# Nanobody design review: DUF3168 domain-containing protein

The target is a DUF3168 domain-containing protein from Brevundimonas.

Target sequence: MIDAQLELQGAINAAVRGSAVMDGLIGKRIYDQVPADETGRVPDSLFPYVSFGPMTSGDDSDGCHSLVAVSVQLDCWSRAVGWPEVKRIASALVKLLDAKIEVPGFTITIHEVERVLSTREADRRTSRVAIHLRYRLAPRA

Starting nanobody, numbered sequentially rather than by an antibody scheme: QLQLVESGGGLVQAGGSMRLSCAASRNTDFDTVGWHRQAPGKQRELVAKILLALAKYADSVKGRFTISRDNTKNTVYLQMNSLKVEDTAVYYCAAKDGETQELYWGQGTQVTVSS

Predicted structure:
Amino acid sequence: MIDAQLELQGAINAAVRGSAVMDGLIGKRIYDQVPADETGRVPDSLFPYVSFGPMTSGDDSDGCHSLVAVSVQLDCWSRAVGWPEVKRIASALVKLLDAKIEVPGFTITIHEVERVLSTREADRRTSRVAIHLRYRLAPRA
Amino acid sequence: QLQLVESGGGLVQAGGSMRLSCAASRNTDFDTVGWHRQAPGKQRELVAKILLALAKYADSVKGRFTISRDNTKNTVYLQMNSLKVEDTAVYYCAAKDGETQELYWGQGTQVTVSS
């Protein structure tokens, strides 16, 4: 299977880090592996941030073209009061990624936001918006 | 309980314009709001939606319809331009709670486009 996950993750990371809008909301706080203390708790000073959730891929080739489908979850996190901060971050993120991003070695043939899920975490302090993205990628010759 | 009330429908000539409104009965934090339509004898279909800040449209209405929302009024709008006879349908407002994923529908408003 062609490994598009690393390239796509890197491209999303670069797009977020290069966005002035996202910088104003979360700084450069986009994480593959979120820093946490020894109990697994994330310090208040890290909020708000974005993290990569599950990413899966599969062969989506037809008889003429080599294609990879990749599903990506991005999680927006906030400890501000209510929904406004986390939803502002999620809104900026979906707008940013609606534009076509450059993925080294691949051409994006489809990209879309599949769904969004809002959650208040069990600690009653943390709000999360999970964004589910779908990409279809063709390797460049 | 929560009610979505559509308004603005009616009779319009082909090529004309119309704006639909959908007011929510209480202040809510819907992640997805939108418009669907159902023509006689057909299944209900998506027309336009706003997912967070991202607007999406059915191919048949792209460039002609614009969805917007005003959260201070708890209202969603559908501006319909260059109307065609095939746009004739009952238009339904919909909203989806981002937390429970519960989907709410309005009662619908008739739009009739005459040639």

All structures and binding outcomes here are computed predictions, not measurements.

## The three loops, from target Ser91 to Ser118

Per the model, p.Ala53Ser in CDR2 probably does not alter affinity for the target. Alanine rests against Ser91 and Lys95 on the target helix. Serine keeps those contacts and adds a hydrogen bond to the Ser91 backbone, which may only repay the cost of taking a hydroxyl out of water. The starting design remains the baseline.

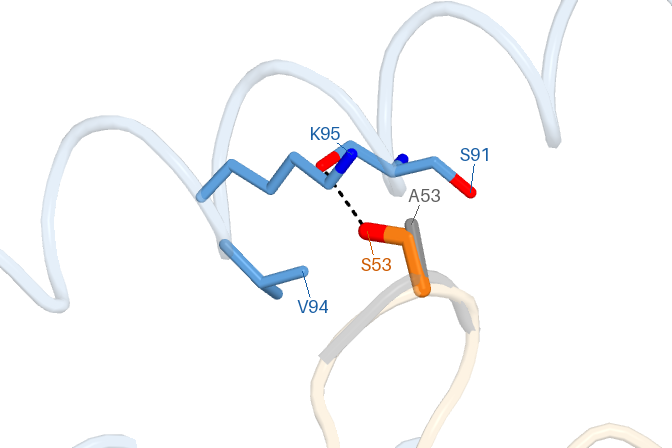
The p.Ala53Ser site with target Ser91, Val94 and Lys95, showing the old side chain in gray, the new one in orange and target residues in blue. Each close-up shows one of several predicted models, with close polar atoms joined by dashes; the discussion ignores those that don't recur across predictions.

If we introduce p.Gly98Leu in CDR3, we can expect looser binding. Glycine's backbone hydrogen-bonds to that of target Ser118, whereas leucine leans on target Trp83 and Ser118 without that bond. Binder Asp31 also loses its salt bridge to target Lys87, and binder Gln101 its bond to the target Val116 backbone, suggesting that the added bulk disturbs neighboring contacts. Glycine stays.

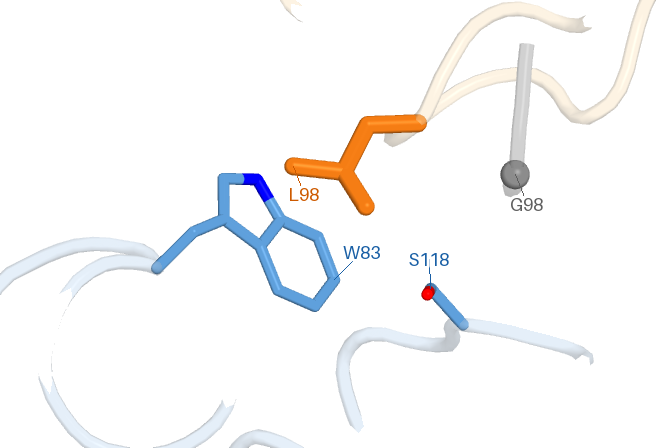
The p.Gly98Leu site with target Trp83 and Ser118.

My guess from the prediction is that p.Thr28Phe in CDR1 leaves binding unchanged. Neither residue makes lasting contact with the target, so the ring apparently has nothing to bury itself against. The substitution is not kept.

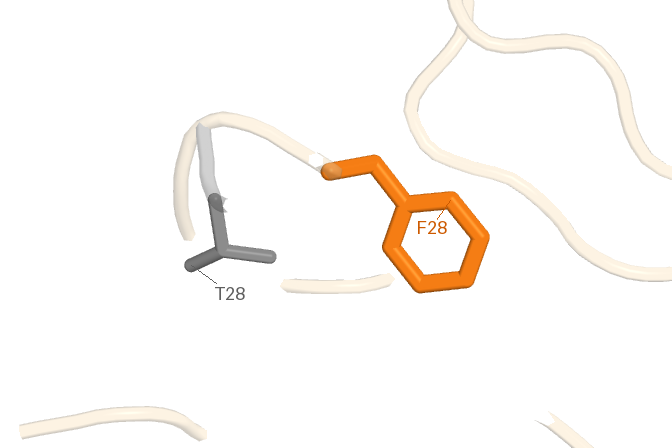
The p.Thr28Phe site, with the old binder overlaid on the new pose and no target residue near enough to draw.

The model indicates that p.Leu54Tyr in CDR2 probably boosts affinity. Leucine touches target Asp98 and Val113, while tyrosine lies along target Val94, Lys95 and Asp98 and hydrogen-bonds to Asp98. A ring tipped with a hydroxyl plausibly suits this partly greasy, partly charged stretch of helix. Among several nearby adjustments, the backbone of binder Ala53 gains a bond to target Ser91. This candidate becomes the baseline.

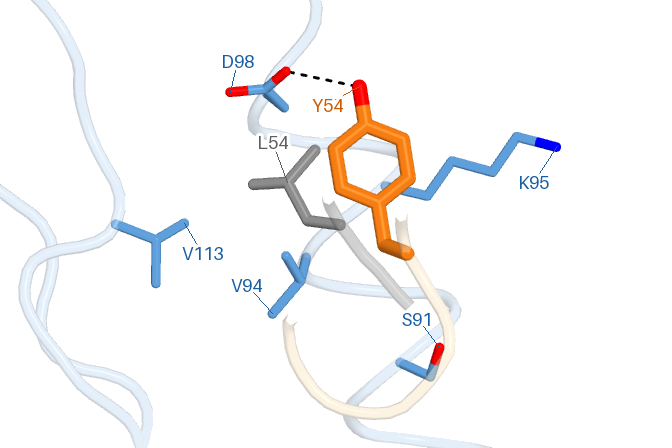
The p.Leu54Tyr site with target Ser91, Val94, Lys95, Asp98 and Val113.

With p.Gly98Ser, we should see looser binding, as modelled. Serine sits against target Leu117 and Ser118 but lacks glycine's backbone bond to Ser118, and the link from binder Ala53 to target Ser91 disappears. Since even a small side chain is unfavorable, the loop may need glycine's compactness or backbone freedom. The baseline stands.

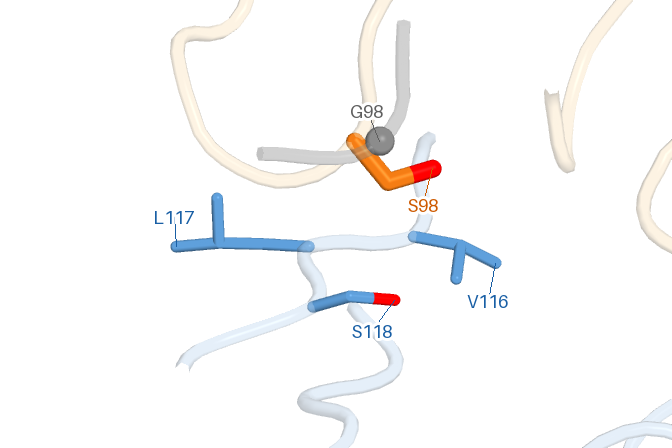
The p.Gly98Ser site with target Val116, Leu117 and Ser118.

## Around target Val116 and the adjoining helix

My reading of the prediction is that p.Thr32Ile in CDR1 strengthens binding. Both residues only graze target Val116, so the contacts do not explain the gain. Ile32 joins the baseline.

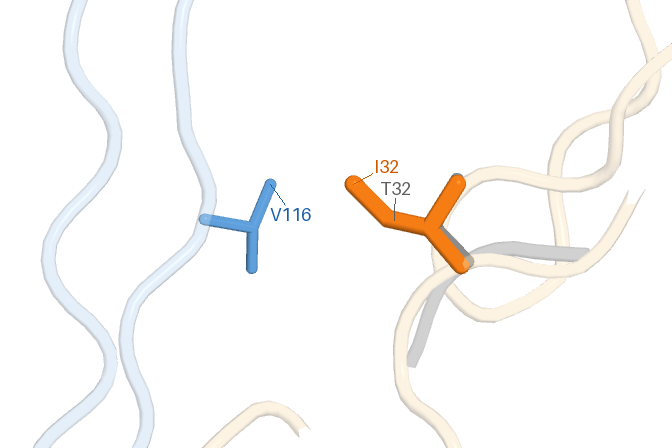
The p.Thr32Ile site with target Val116.

Per the model, p.Leu52Val in CDR2 probably lowers affinity sharply. Leucine spans Lys87, Ala90 and Ser91 on the target helix and Val116 on the strand. The shorter valine reaches only Lys87 and Ser91, and binder Glu99 also loses touch with target Trp83 and Ser118. Leucine's length seems necessary to fill the space between helix and strand, and it is retained.

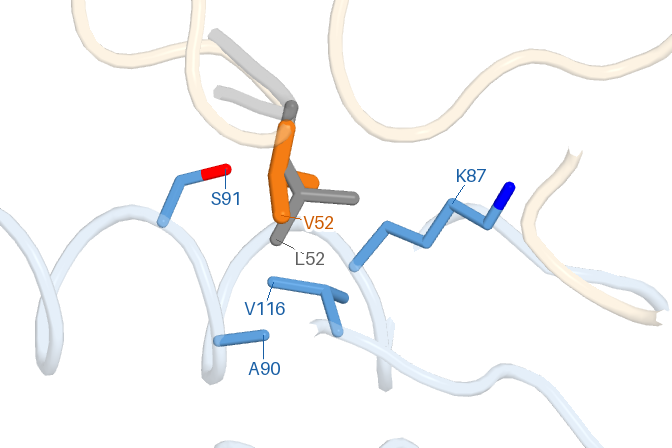
The p.Leu52Val site with target Lys87, Ala90, Ser91 and Val116.

If we introduce p.Ile32Ser/p.Gly98Ser, the predicted result is much looser binding. Binder position 32 loses its light touch on target Val116. Position 98 gives up its backbone bond to target Ser118 and merely brushes the strand from Val116 to Ser118. Serine at 98 is already unfavorable alone, but this candidate cannot apportion the loss. Neither substitution is kept.

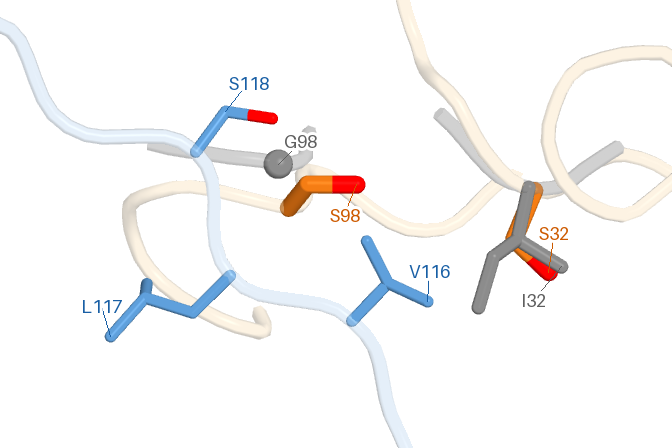
The p.Ile32Ser/p.Gly98Ser sites with target Val116, Leu117 and Ser118.

I expect from the model that p.Glu99Asn in CDR3 greatly weakens binding. Glutamate lies against target Trp83 and Ser118, whereas asparagine only skims target Leu117, Ser118 and Thr119. Shorter reach, loss of negative charge or both could be responsible. The baseline keeps Glu99.

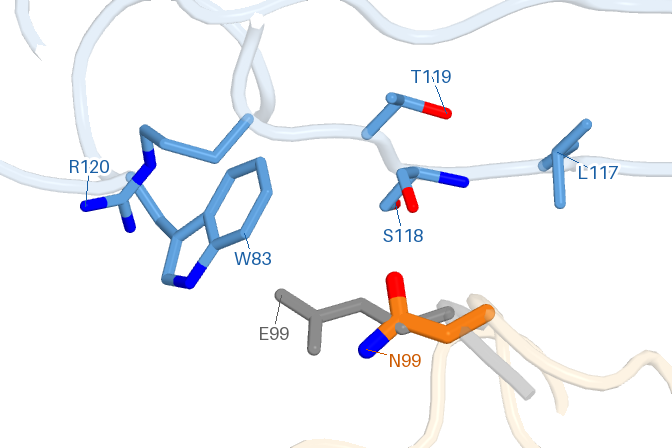
The p.Glu99Asn site with target Trp83, Leu117, Ser118, Thr119 and Arg120.

According to the model, p.Tyr54Leu/p.Gly98Ser probably lowers affinity. Leucine contacts target Val94 and Asp98 but lacks tyrosine's Lys95 contact and its hydrogen bond to Asp98. Serine again forfeits the backbone bond to target Ser118, and binder Lys56 loses contact with target Asp98. The result agrees with the earlier single substitutions at both positions, and the pair is dropped.

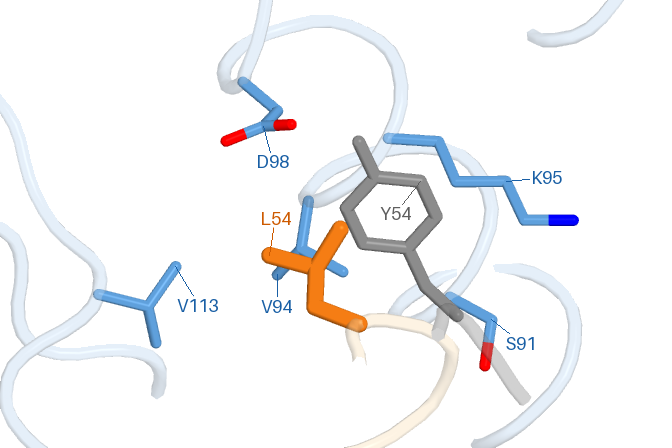
The p.Tyr54Leu site with target Ser91, Val94, Lys95, Asp98 and Val113.

## Target Lys87 and the strand around Arg115

Introducing p.Asp31Thr/p.Gly98Glu is expected to give much looser binding. In CDR1, Asp31 forms a salt bridge with target Lys87, hydrogen-bonds to Ser118 and touches Val116, while threonine keeps only the Val116 contact. Binder Glu98 bonds to both the backbone and side chain of target Ser118, but its neighbor Glu99 loses target Trp83 and Ser118. The new bonds apparently do not cover the losses, though neither substitution can be blamed alone. The baseline is unchanged.

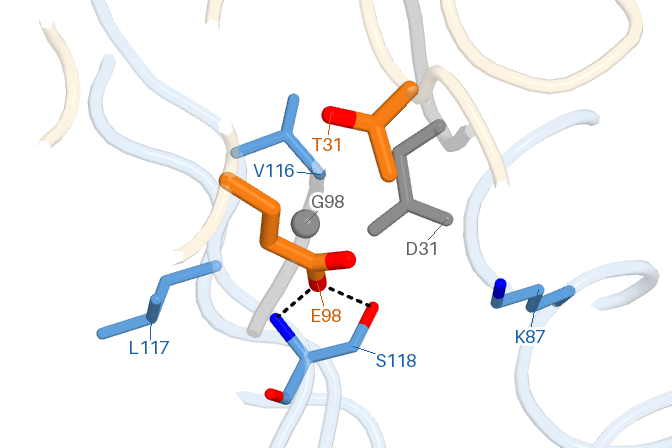
The p.Asp31Thr/p.Gly98Glu sites with target Lys87, Val116, Leu117 and Ser118.

My guess, given the prediction, is that p.Gln101Gly in CDR3 strengthens binding. Glutamine contacts target Arg115 and Leu117 and bonds to the Val116 backbone, while glycine scarcely reaches Arg115. Elsewhere, binder Ile32 now meets target Arg115, binder Leu51 meets target Val113, and binder Lys96 bonds to the backbone of target Glu114. The backbone of binder Gly98 switches from target Ser118 to Arg115.

Removing the side chain may let the loops settle differently along the strand. That seems to outweigh losing the salt bridge from binder Asp29 to target Lys87 and the contact from binder Glu99 to target Trp83. Gly101 is carried forward.

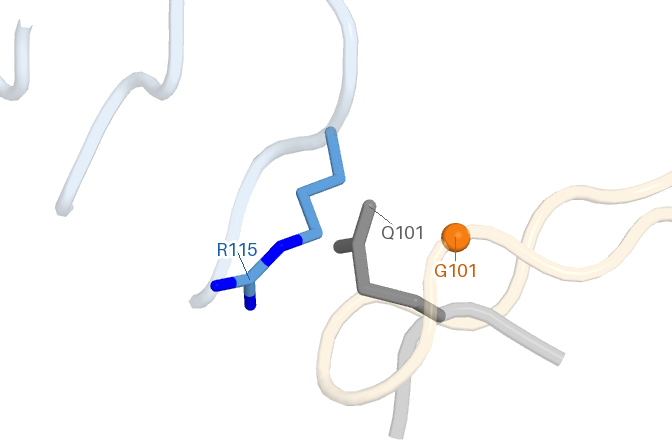
The p.Gln101Gly site with target Arg115, the old binder overlaid on the new pose.

Per the model, p.Gly98Ser on this baseline probably lowers affinity a great deal. Its backbone bond returns from target Arg115 to Ser118, and binder Asp29 regains target Lys87, but binder Lys96 and Glu99 both lose their hold on Arg115. The Ser118 bond is therefore not sufficient, and glycine's value more likely lies in the loop shapes it permits. Glycine stays.

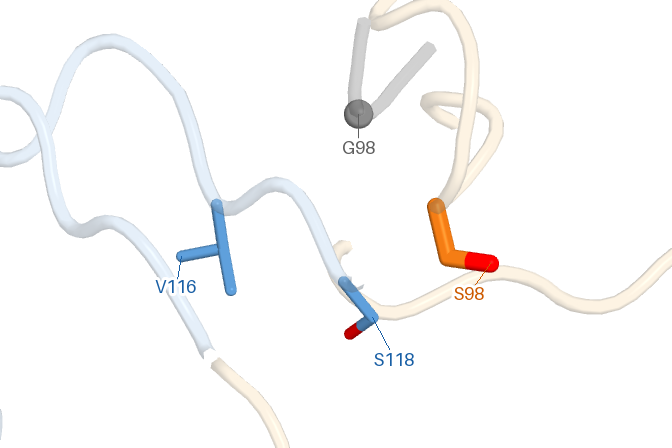
The p.Gly98Ser site with target Val116 and Ser118, the old binder overlaid on the new pose.

If we introduce p.Ile32Ser alone, we can expect far looser binding. Isoleucine nestles against target Arg115 and Val116, but the serine variant cannot be placed reliably on the target, so its contacts are unknown. Together with the earlier gain over threonine, this suggests that the position favors hydrophobic bulk. Isoleucine is retained.

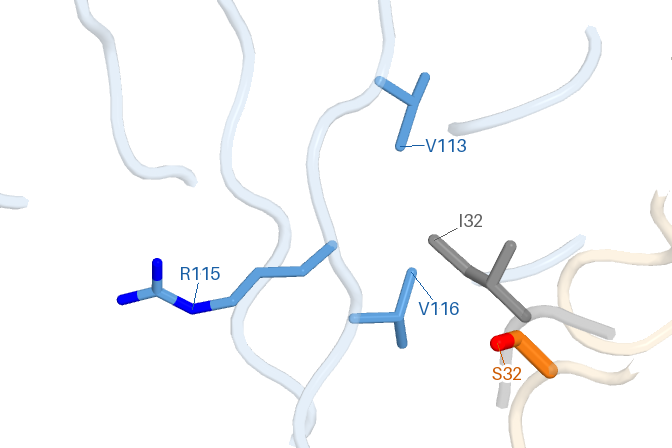
The p.Ile32Ser site with target Val113, Arg115 and Val116.

## Across the helix and strand

I read the prediction for p.Tyr54Leu/p.Gly98Ser as much weaker binding. Leucine again touches target Val94 and Asp98 without tyrosine's hydrogen bond or Lys95 contact, while the backbone at binder position 98 trades target Arg115 for Ser118. Binder Ile32, Leu52 and Ala53 also lose contacts. Serine alone produces a large drop on this baseline, so leucine's share is unclear. Neither is adopted.

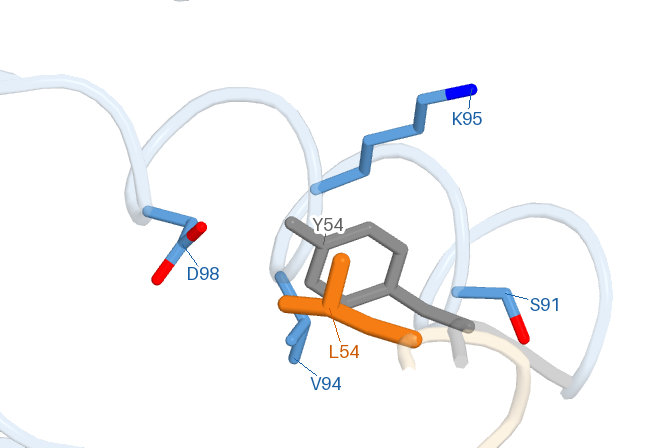
The p.Tyr54Leu site with target Ser91, Val94, Lys95 and Asp98.

The model suggests that p.Asp31Asn/p.Leu51Ile, in CDR1 and CDR2, probably boosts affinity. Asparagine replaces the salt bridge to target Lys87 with a hydrogen bond, keeps the Ser118 bond and Val116 contact, and adds a bond to the Val116 backbone. Its amide can both donate and accept hydrogen bonds, which may suit this spot. Isoleucine touches target Val94 and Val113 as leucine does, though its branching could change the fit. The gain belongs to the pair, and both are kept.

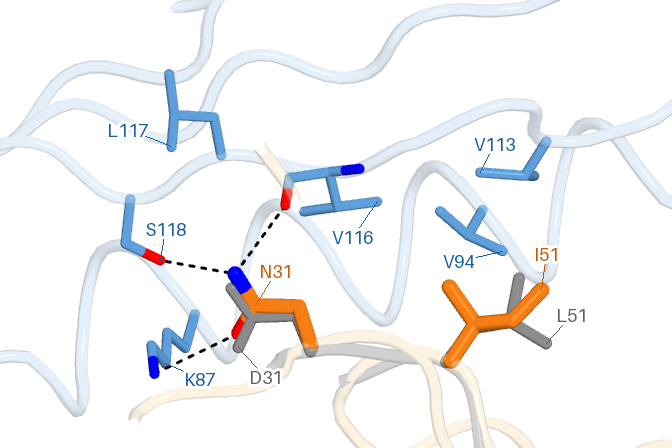
The p.Asp31Asn/p.Leu51Ile sites with target Lys87, Val94, Val113, Val116, Leu117 and Ser118.

## The whole interface

The best design carries p.Asp31Asn/p.Thr32Ile/p.Leu51Ile/p.Leu54Tyr/p.Gln101Gly. It is predicted to bind far better than the starting nanobody, and its interface is modelled with confidence.

Final sequence: QLQLVESGGGLVQAGGSMRLSCAASRNTDFNIVGWHRQAPGKQRELVAKIILAYAKYADSVKGRFTISRDNTKNTVYLQMNSLKVEDTAVYYCAAKDGETGELYWGQGTQVTVSS

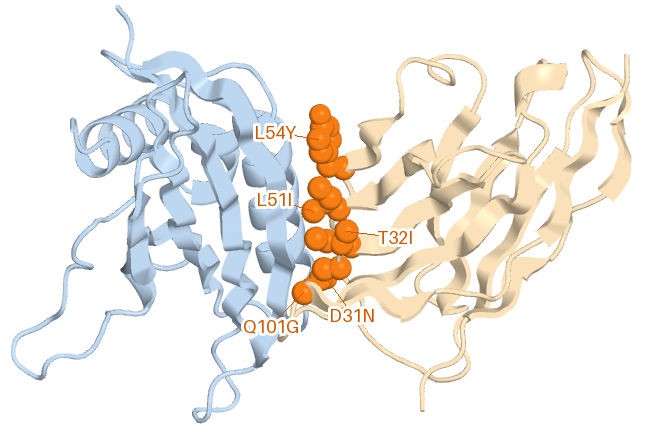
The final complex, with the target in pale blue, the binder in pale orange and side chains that differ from the start as orange spheres.

In CDR2, the predictions favor hydrophobic side chains that bridge the target's helix and strand: leucine at 52 reaching Ala90 and Val116, and isoleucine or leucine at 51 against Val94 and Val113. Tyrosine at binder position 54 covers the helix and bonds to target Asp98, which also forms a salt bridge with binder Lys56.

In CDR1, they favor hydrophobic bulk at 32 and a polar residue at 31 that reaches target Lys87 and Ser118, with Asn31 alongside Ile51 faring best. In CDR3, they favor glycine at 98 and 101, with binder Lys96 and Glu99 engaging the strand around target Arg115.

The predictions argue against a side chain at binder position 98, valine at 52, serine at 32 and asparagine at 99, and they show no benefit from phenylalanine at 28 or serine at 53. Overall, they favor hydrophobic reach between helix and strand and a CDR3 free to settle against the strand, more than any extra hydrogen bond taken alone.